The starting design is a 123-residue nanobody that finds no well-defined seat on its target, a response regulator transcription factor from Terasakiella sp. A23. Nothing here comes from a binding experiment: structures and outcomes alike are predictions.

Target sequence: MIRPRILIVEDTQSIRMMAASIVETLGGKVVGVANDGIEAEEKFLKHKPDLTLLDIEMPNRNGIDTLSTLLNIQGDAKIVMLTAVGDISVAERCIRLGACGYLMKDFQSPEFKDGLKQLLDTA

Starting nanobody: QVQLQESGGGLVQAGDSLRLSCAASGRTFSFMDVGWFRQAPGKEREFVAASGVKTYYADSVKGRFTISRNNAKNTVYLQMNSLKPEDTAVYYCVALPFGLGRPVSEPESYFYWGQGTQVTVSS

Predicted starting complex, target first:
């Protein structure tokens, strides 16, 4: 019913566009996109999203730093990490830092779509 | 960090019912797959039930046990009906953030484990 407002932070345009398409298909509203941590902070402040999808493997290794920056702005921010690789130790670290979820960027998988749908429904 | 605290265990007779509770502190269950494992003396940990995107039950408890959750109270429940002596075990509450694509029936999937609560079913 209410469309959660989504910020997508991903440096690769084709991946960013695919994620945005799936978010819209599953009932979210993409209110902003960012290609790095600096733009992410700007868009986060501007749009005040309900949920942020944040790529951990951005160039310059900024995903975890960006997570911390956004949580310093809003301590209860709902941030879900995206990764091309299901590195469990990295996922556990992000969750301990305050991320609310962690998704592999396997956009064709039912696990990704089902997981994202669940996150959108609880946002 | 998430801390999980089980309660509701005890000694009962075969055919009785018990309801186990698991309360989380730190982070909400809303963004997690949560569930139960059990371990009988001298045996390996055994999957019991999980609640997340879908609900899953081990074959040995299907139809007798029901998992449910109250996200407002940050609590998950396991209603155990028609208890049998083979249900005797320490029951562990477990949690895993959404979207990692990990099998819910594998103990290695779960990031967080409670201390366990003893359930003893006498014949």
């Amino acid at each position: 019913m209410i469309r959660p407002r989504i910020l997508i932070v991903e440096d690769t345009q084709s991946i960013r566009m695919m994620a945005a398409s799936i978010v819209e298909t599953l009932g979210g509203k993409v209110v902003g996109v960012a290609n790095d941590g600096i733009e992410a902070e700007e868009k986060f402040l501007k749009h005040k999203p309900d949920l942020t999808l944040l790529d951990i493997e951005m160039p310059n290794r900024n995903g975890i730093d960006t997570l911390s920056t956004l949580l310093n702005i809003q301590g209860d921010a709902k941030i879900v990490m995206l990764t091309a690789v299901g590195d469990i130790s990295v996922a556990e670290r992000c969750i301990r830092l305050g991320a609310c979820g962690y998704l592999m960027k396997d956009f064709q998988s039912p696990e990704f779509k089902d997981g994202l749908k669940q996150l959108l429904d609880t946002a | 960090q998430v801390q999980l605290q089980e309660s509701g265990g005890g000694l009962v007779q075969a055919g009785d019912s018990l309801r186990l509770s698991c309360a989380a502190s730190g982070r909400t269950f809303s963004f997690m797959d949560v569930g139960w494992f059990r371990q009988a003396p001298g045996k390996e940990r055994e999957f019991v039930a999980a609640s997340g995107v879908k609900t899953y039950y081990a074959d040995s408890v299907k139809g007798r046990f029901t998992i449910s959750r109250n996200n407002a109270k940050n609590t998950v429940y396991l209603q155990m009906n028609s208890l049998k002596p083979e249900d005797t075990a320490v029951y562990y509450c477990v949690a895993l953030p959404f979207g990692l694509g990990r099998p819910v029936s594998e103990p290695e999937s779960y990031f967080y484990w409670g201390q366990g609560t003893q359930v003893t079913v006498s014949s």

Residues are numbered sequentially along each chain, with no antibody numbering scheme. Each mutant is made from, and compared with, the best design so far, called the template.

## Mutant 1: F111K

Phe111, in the binder's CDR3 loop, has no dependable contacts and becomes lysine. Predicted binding is reduced. The pose stays uncertain, so we can only suspect that a flexible, charged chain is a poor substitute for an aromatic ring here.

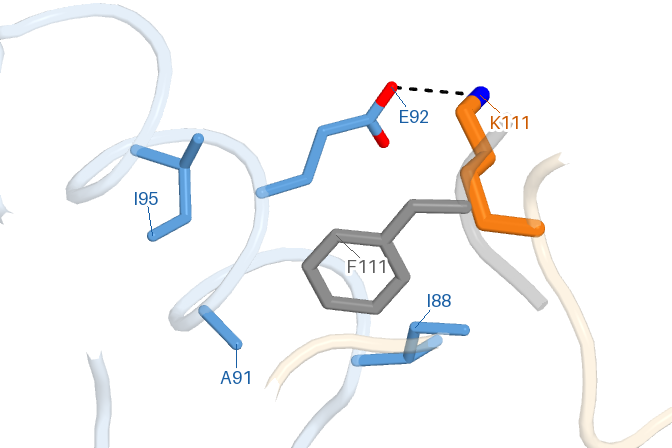
F111K, with the old side chain gray, the new one orange, and target Ile88, Ala91, Glu92 and Ile95 blue. These views use one predicted model apiece and draw its polar contacts as dashes; the text goes by what most predictions agree on, which may be fewer bonds.

## Mutant 2: G101N

Gly101 in CDR3 gains a small polar side chain. Predicted binding is essentially unchanged, and the starting design remains the template. The nanobody still has no settled position.

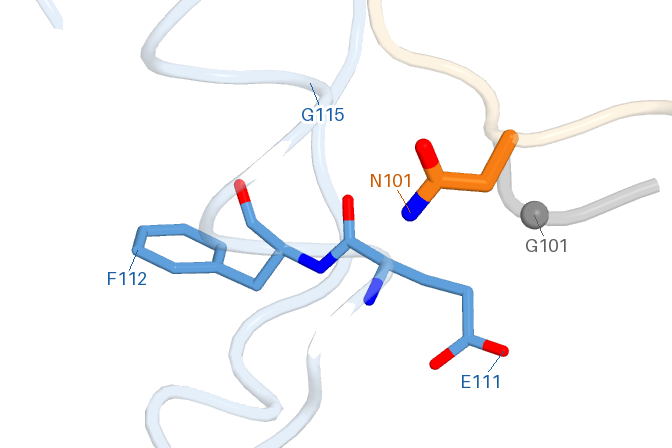
G101N beside target Glu111, Phe112 and Gly115.

## Mutant 3: F31L, G101H, Y112S

The binder gives up aromatic rings at Phe31 in CDR1 and Tyr112 in CDR3, while its Gly101 becomes histidine. The modelled interaction gets weaker. With no reliable pose, the loss cannot be traced to any one mutation.

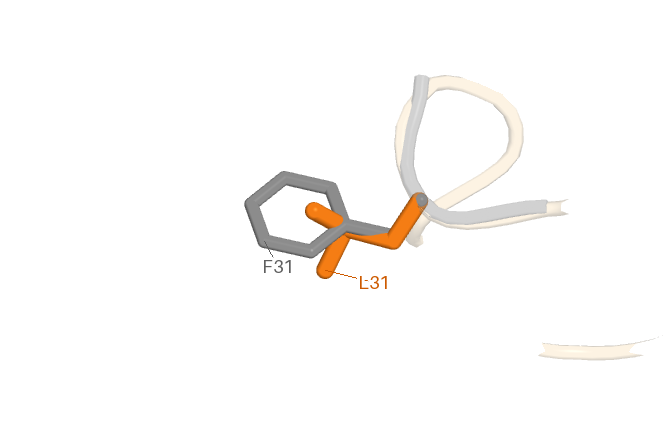
F31L, with the old binder overlaid on the new pose and no target residue near enough to draw.

## Mutant 4: G101F

Binder Gly101 now takes a large hydrophobic ring. This leaves predicted binding about the same, and the template stays. Since neither asparagine nor phenylalanine matters much, this side chain probably contributes little while the pose is unresolved.

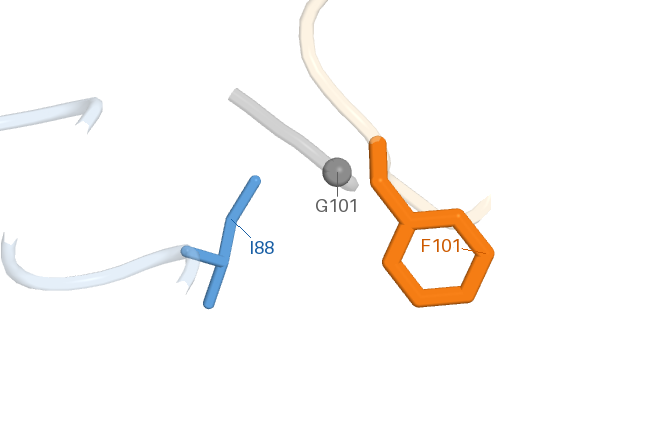
G101F near target Ile88, with the old binder overlaid on the new pose.

## Mutant 5: V53H, F111N

Two hydrophobic residues, Val53 in CDR2 and Phe111 in CDR3, become polar. Predicted binding is reduced, with no trustworthy contacts to explain it. The result echoes F111K, although the histidine could also be responsible.

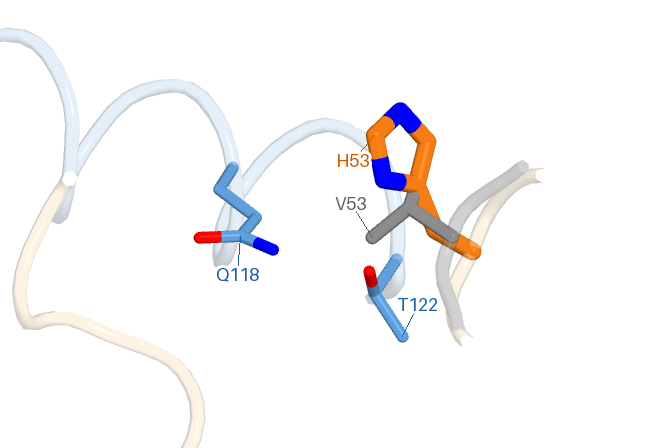
V53H near target Gln118 and Thr122, with the old binder overlaid on the new pose.

## Mutant 6: G99E

Glutamate replaces Gly99 in CDR3, adding bulk and negative charge. The modelled interaction weakens, and the placement remains doubtful. Glycine allows backbone shapes that other residues resist, and the loop may need that freedom.

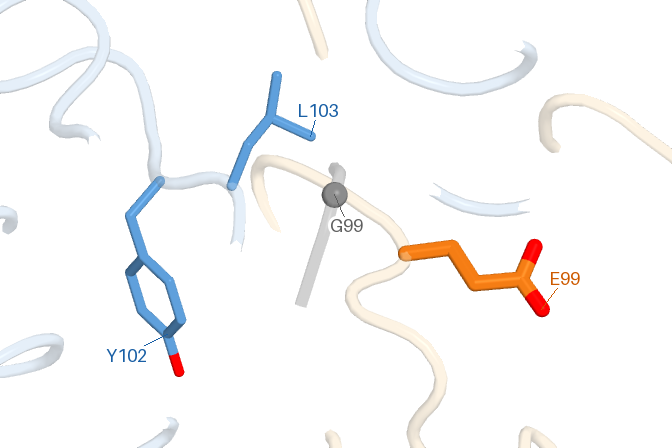
G99E beside target Tyr102 and Leu103.

## Mutant 7: S30T, R102N, Y112N

Ser30 in CDR1 gains a methyl group, while Arg102 and Tyr112 in CDR3 both become asparagine. Together they reduce predicted binding. Losing the charge or the ring might matter, but the model is too uncertain to say.

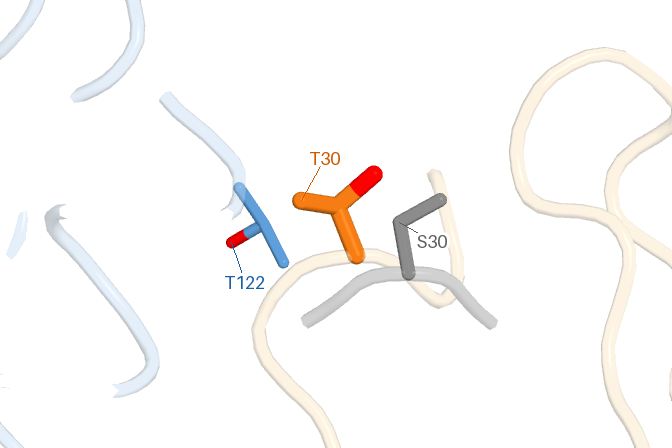
S30T beside target Thr122.

## Mutant 8: R27M, P97V, Y112F

Arg27 in CDR1 loses its charge, and in CDR3 Pro97 loses its backbone constraint and Tyr112 its hydroxyl. Predicted binding is about unchanged. No clear pose emerges, and none of these mutations is kept.

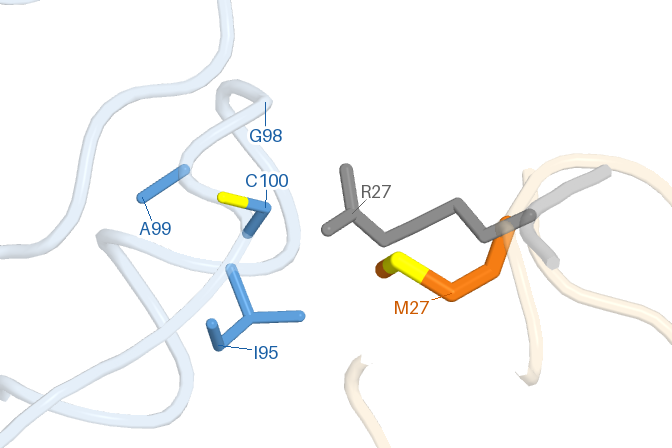
R27M with target Ile95, Gly98, Ala99 and Cys100.

## Mutant 9: S30T, L100V, F111Y

Binder Ser30 becomes threonine, Leu100 in CDR3 shortens to valine, and Phe111 gains a hydroxyl. The modelled interaction gets weaker. These are conservative changes, and the still unsettled pose offers no reason for their cost.

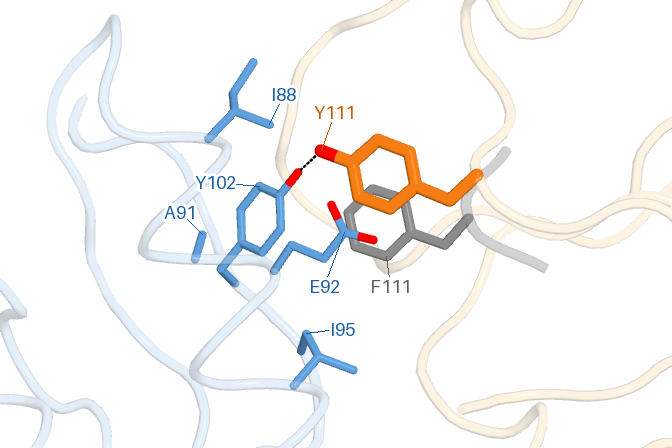
F111Y with target Ile88, Ala91, Glu92, Ile95 and Tyr102.

## Mutant 10: V53I, L100V, F111W

Binder Val53 grows by one carbon, Leu100 shrinks by one, and Phe111 becomes tryptophan. Predicted binding is improved, and this mutant becomes the template.

Contacts can now be read. Trp111 lies against target Ile95 and Arg96 on one helix. Ile53 meets target Asp114 and Gly115 on another, and its backbone hydrogen-bonds to Gln118. Val100 touches target Tyr102 on a strand.

Tryptophan's broad indole plausibly covers both the isoleucine and the arginine's aliphatic stem better than a single ring can. No mutant isolates it, however, so the credit belongs to the combination.

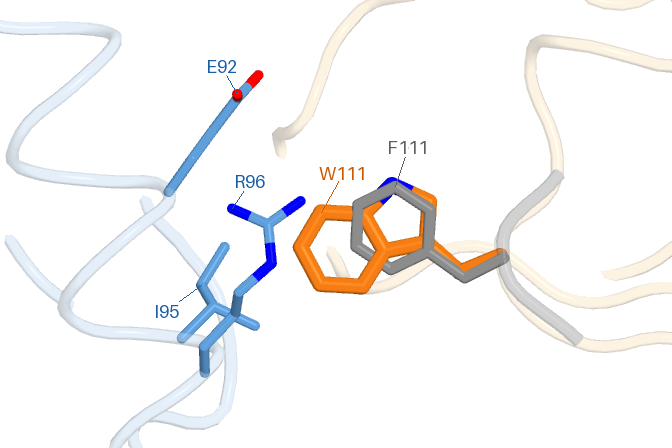
F111W with target Glu92, Ile95 and Arg96, the old binder overlaid on the new pose.

## Mutant 11: V100L, W111H

Val100, which touches target Tyr102, reverts to leucine, and Trp111, on target Ile95 and Arg96, becomes histidine. The modelled interaction gets much weaker, and the defined pose is lost. A smaller, more polar ring probably covers the helix poorly, though the reversion may contribute.

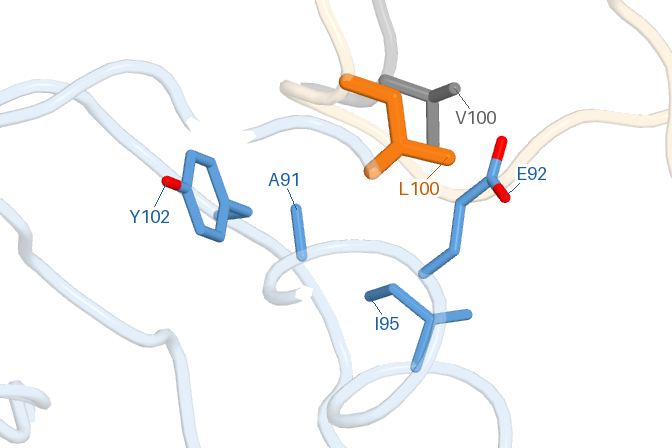
V100L with target Ala91, Glu92, Ile95 and Tyr102.

## Mutant 12: F31L, V100A

Phe31 sits in a pocket formed by target Leu51, Lys78, Cys100, Leu119, Thr122 and Ala123. It becomes leucine, while Val100, against target Tyr102, becomes alanine. Predicted binding is reduced, and the nanobody no longer docks convincingly. Both mutations remove hydrophobic surface, so either could loosen the fit.

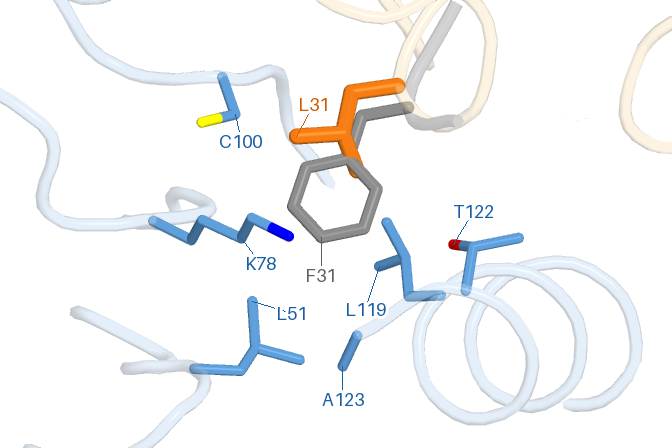
F31L among target Leu51, Lys78, Cys100, Leu119, Thr122 and Ala123.

## Mutant 13: S30I, G52K

Ser30, which grazes target Thr122, becomes isoleucine, and Gly52 in CDR2, just within reach of target Gln118, becomes lysine. The modelled interaction gets stronger, and both mutations join the template.

Ile30 rests against target Lys78 and Thr122, whereas Lys52 still only brushes Gln118. Elsewhere, binder Arg27 gains a hydrogen bond to the backbone of target Gly98. Extra nonpolar contact at the rim of the Phe31 pocket is a likely explanation, but the lysine's share is unknown.

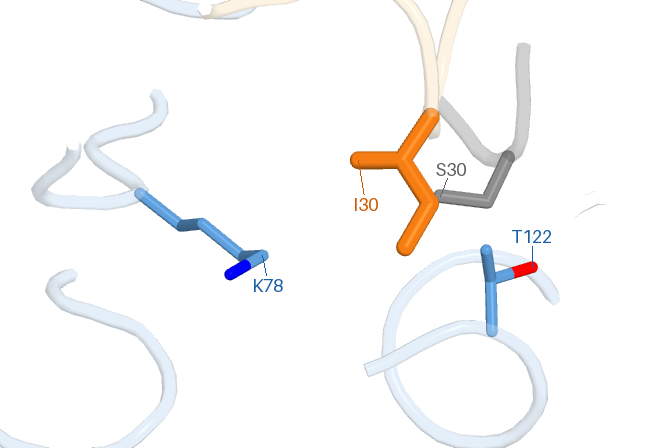
S30I beside target Lys78 and Thr122.

## Mutant 14: F31I, F98M

Isoleucine replaces Phe31 in its pocket, and methionine replaces Phe98 in CDR3. Phe98 contacts target Gly101, Tyr102, Leu103, Gly115 and Leu119, and makes a backbone-to-backbone hydrogen bond with Tyr102. Predicted binding is sharply reduced, and no reliable pose survives. Both replacements are hydrophobic, which suggests that at least one site also needs the size and flat shape of a ring.

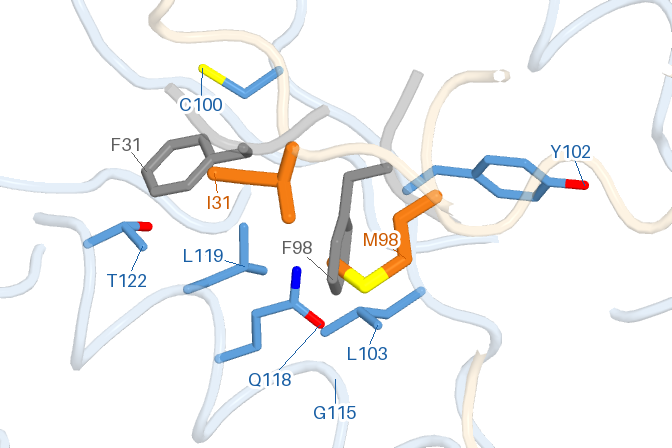
F98M and F31I with target Cys100, Tyr102, Leu103, Gly115, Gln118, Leu119 and Thr122.

## Mutant 15: R27Y

Arg27, hydrogen-bonded to the backbone of target Gly98, becomes tyrosine. This improves predicted binding and gives a new template.

Tyr27 keeps a hydrogen bond to that backbone and adds packing against target loop residues Asp76, Ala77 and Cys100. The gain belongs to this mutation alone. Tyrosine probably suits the site because it combines a polar group with a rigid ring that neighbouring residues can lean on.

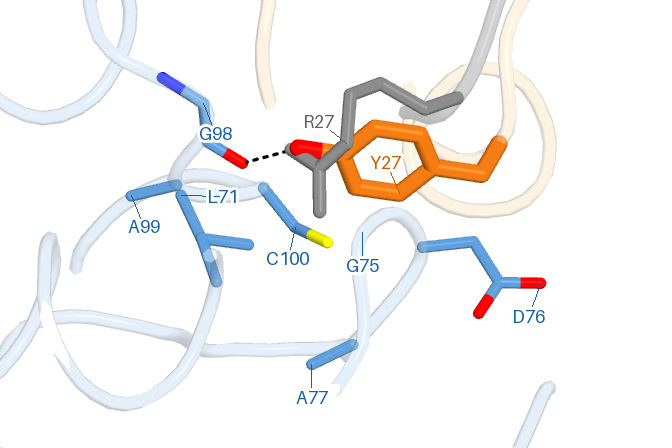
R27Y with target residues including Asp76, Ala77, Gly98 and Cys100.

## Mutant 16: F98V

Valine replaces Phe98, which spans target Gly101, Tyr102 and Leu103 on one side and helical Gly115, Gln118 and Leu119 on the other. The modelled interaction becomes far weaker, and the pose turns uncertain. Valine could in principle make the same backbone hydrogen bond to Tyr102, so the likely problem is a side chain too short to bridge strand and helix.

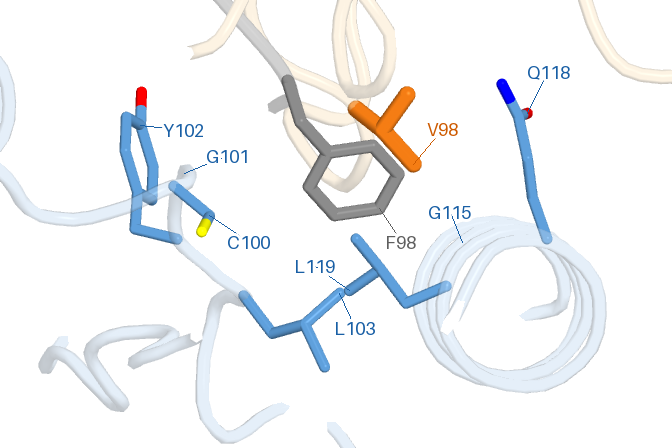
F98V with target residues including Tyr102, Leu103, Gly115 and Leu119.

## Mutant 17: F31L

Phe31, now touching target Lys78, Cys100, Leu119, Thr122 and Ala123, becomes leucine with no accompanying mutation. Predicted binding is greatly reduced. Leu31 reaches only Cys100 and Leu119, apparently leaving the pocket underfilled. That fits the earlier losses in every mutant that removed this ring.

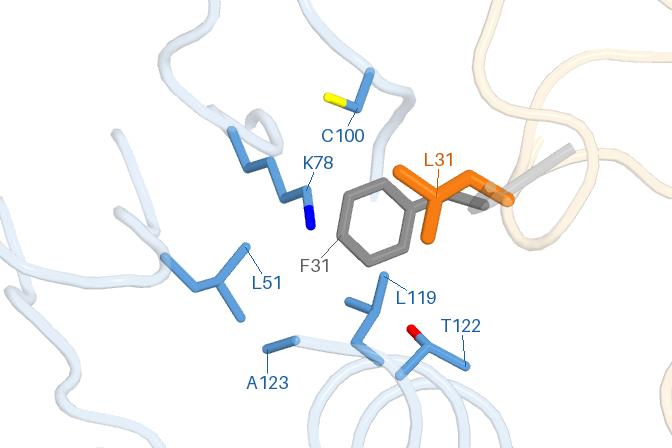
F31L surrounded by target Leu51, Lys78, Cys100, Leu119, Thr122 and Ala123.

## Mutant 18: I53P

Ile53, resting on target Asp114, becomes proline. Predicted binding is effectively unchanged, so the template keeps isoleucine. Pro53 contacts target Gln118 instead, perhaps trading one modest contact on the helix for another.

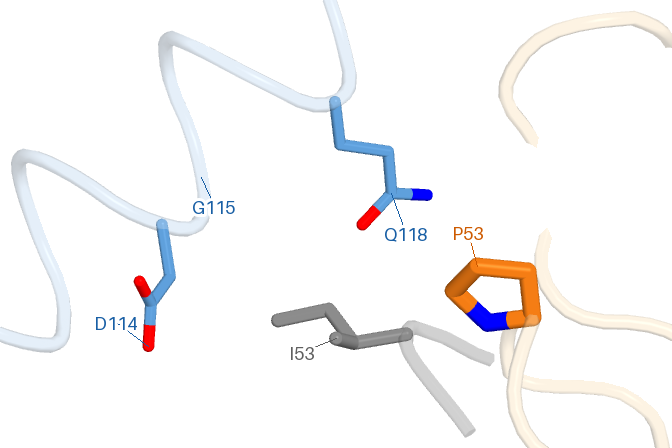
I53P beside target Asp114, Gly115 and Gln118.

## What this target wants

The best design is mutant 15, which carries R27Y, S30I, G52K, V53I, L100V and F111W. Its predicted binding is greatly improved over the start, although the interface is modelled with only moderate confidence.

Final sequence: QVQLQESGGGLVQAGDSLRLSCAASGYTFIFMDVGWFRQAPGKEREFVAASKIKTYYADSVKGRFTISRNNAKNTVYLQMNSLKPEDTAVYYCVALPFGVGRPVSEPESYWYWGQGTQVTVSS

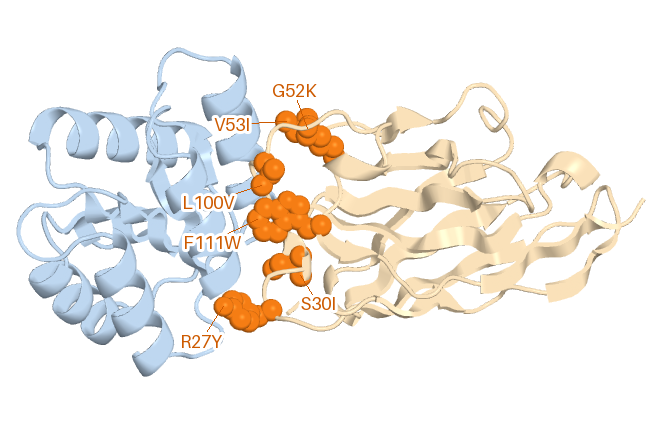
The final complex, with the target pale blue, the binder pale orange, and side chains that differ from the start as orange spheres.

The predictions favor an interface built on aromatic side chains. The clearest requirements are two original binder residues: Phe31, in the pocket around target Cys100 and Leu119, and Phe98, between strand and helix. The backbones of binder Phe98 and Gly99 add hydrogen bonds to target Tyr102.

Around this core, the models prefer tyrosine at binder position 27, for packing plus a hydrogen bond. Tryptophan at 111, over target Glu92, Ile95 and Arg96, and isoleucine at 30, against target Thr122, also look favorable, though each arrived with other mutations. Binder Thr28 and Pro97 add contacts with target Cys100 and Ile95 respectively, and position 53 accepts either isoleucine or proline.

The predictions argue against aliphatic replacements for the rings at binder positions 31 and 98, charged or smaller polar residues at 111, and glutamate at 99. On this surface, they reward hydrophobic side chains most when their size and shape fill the available space.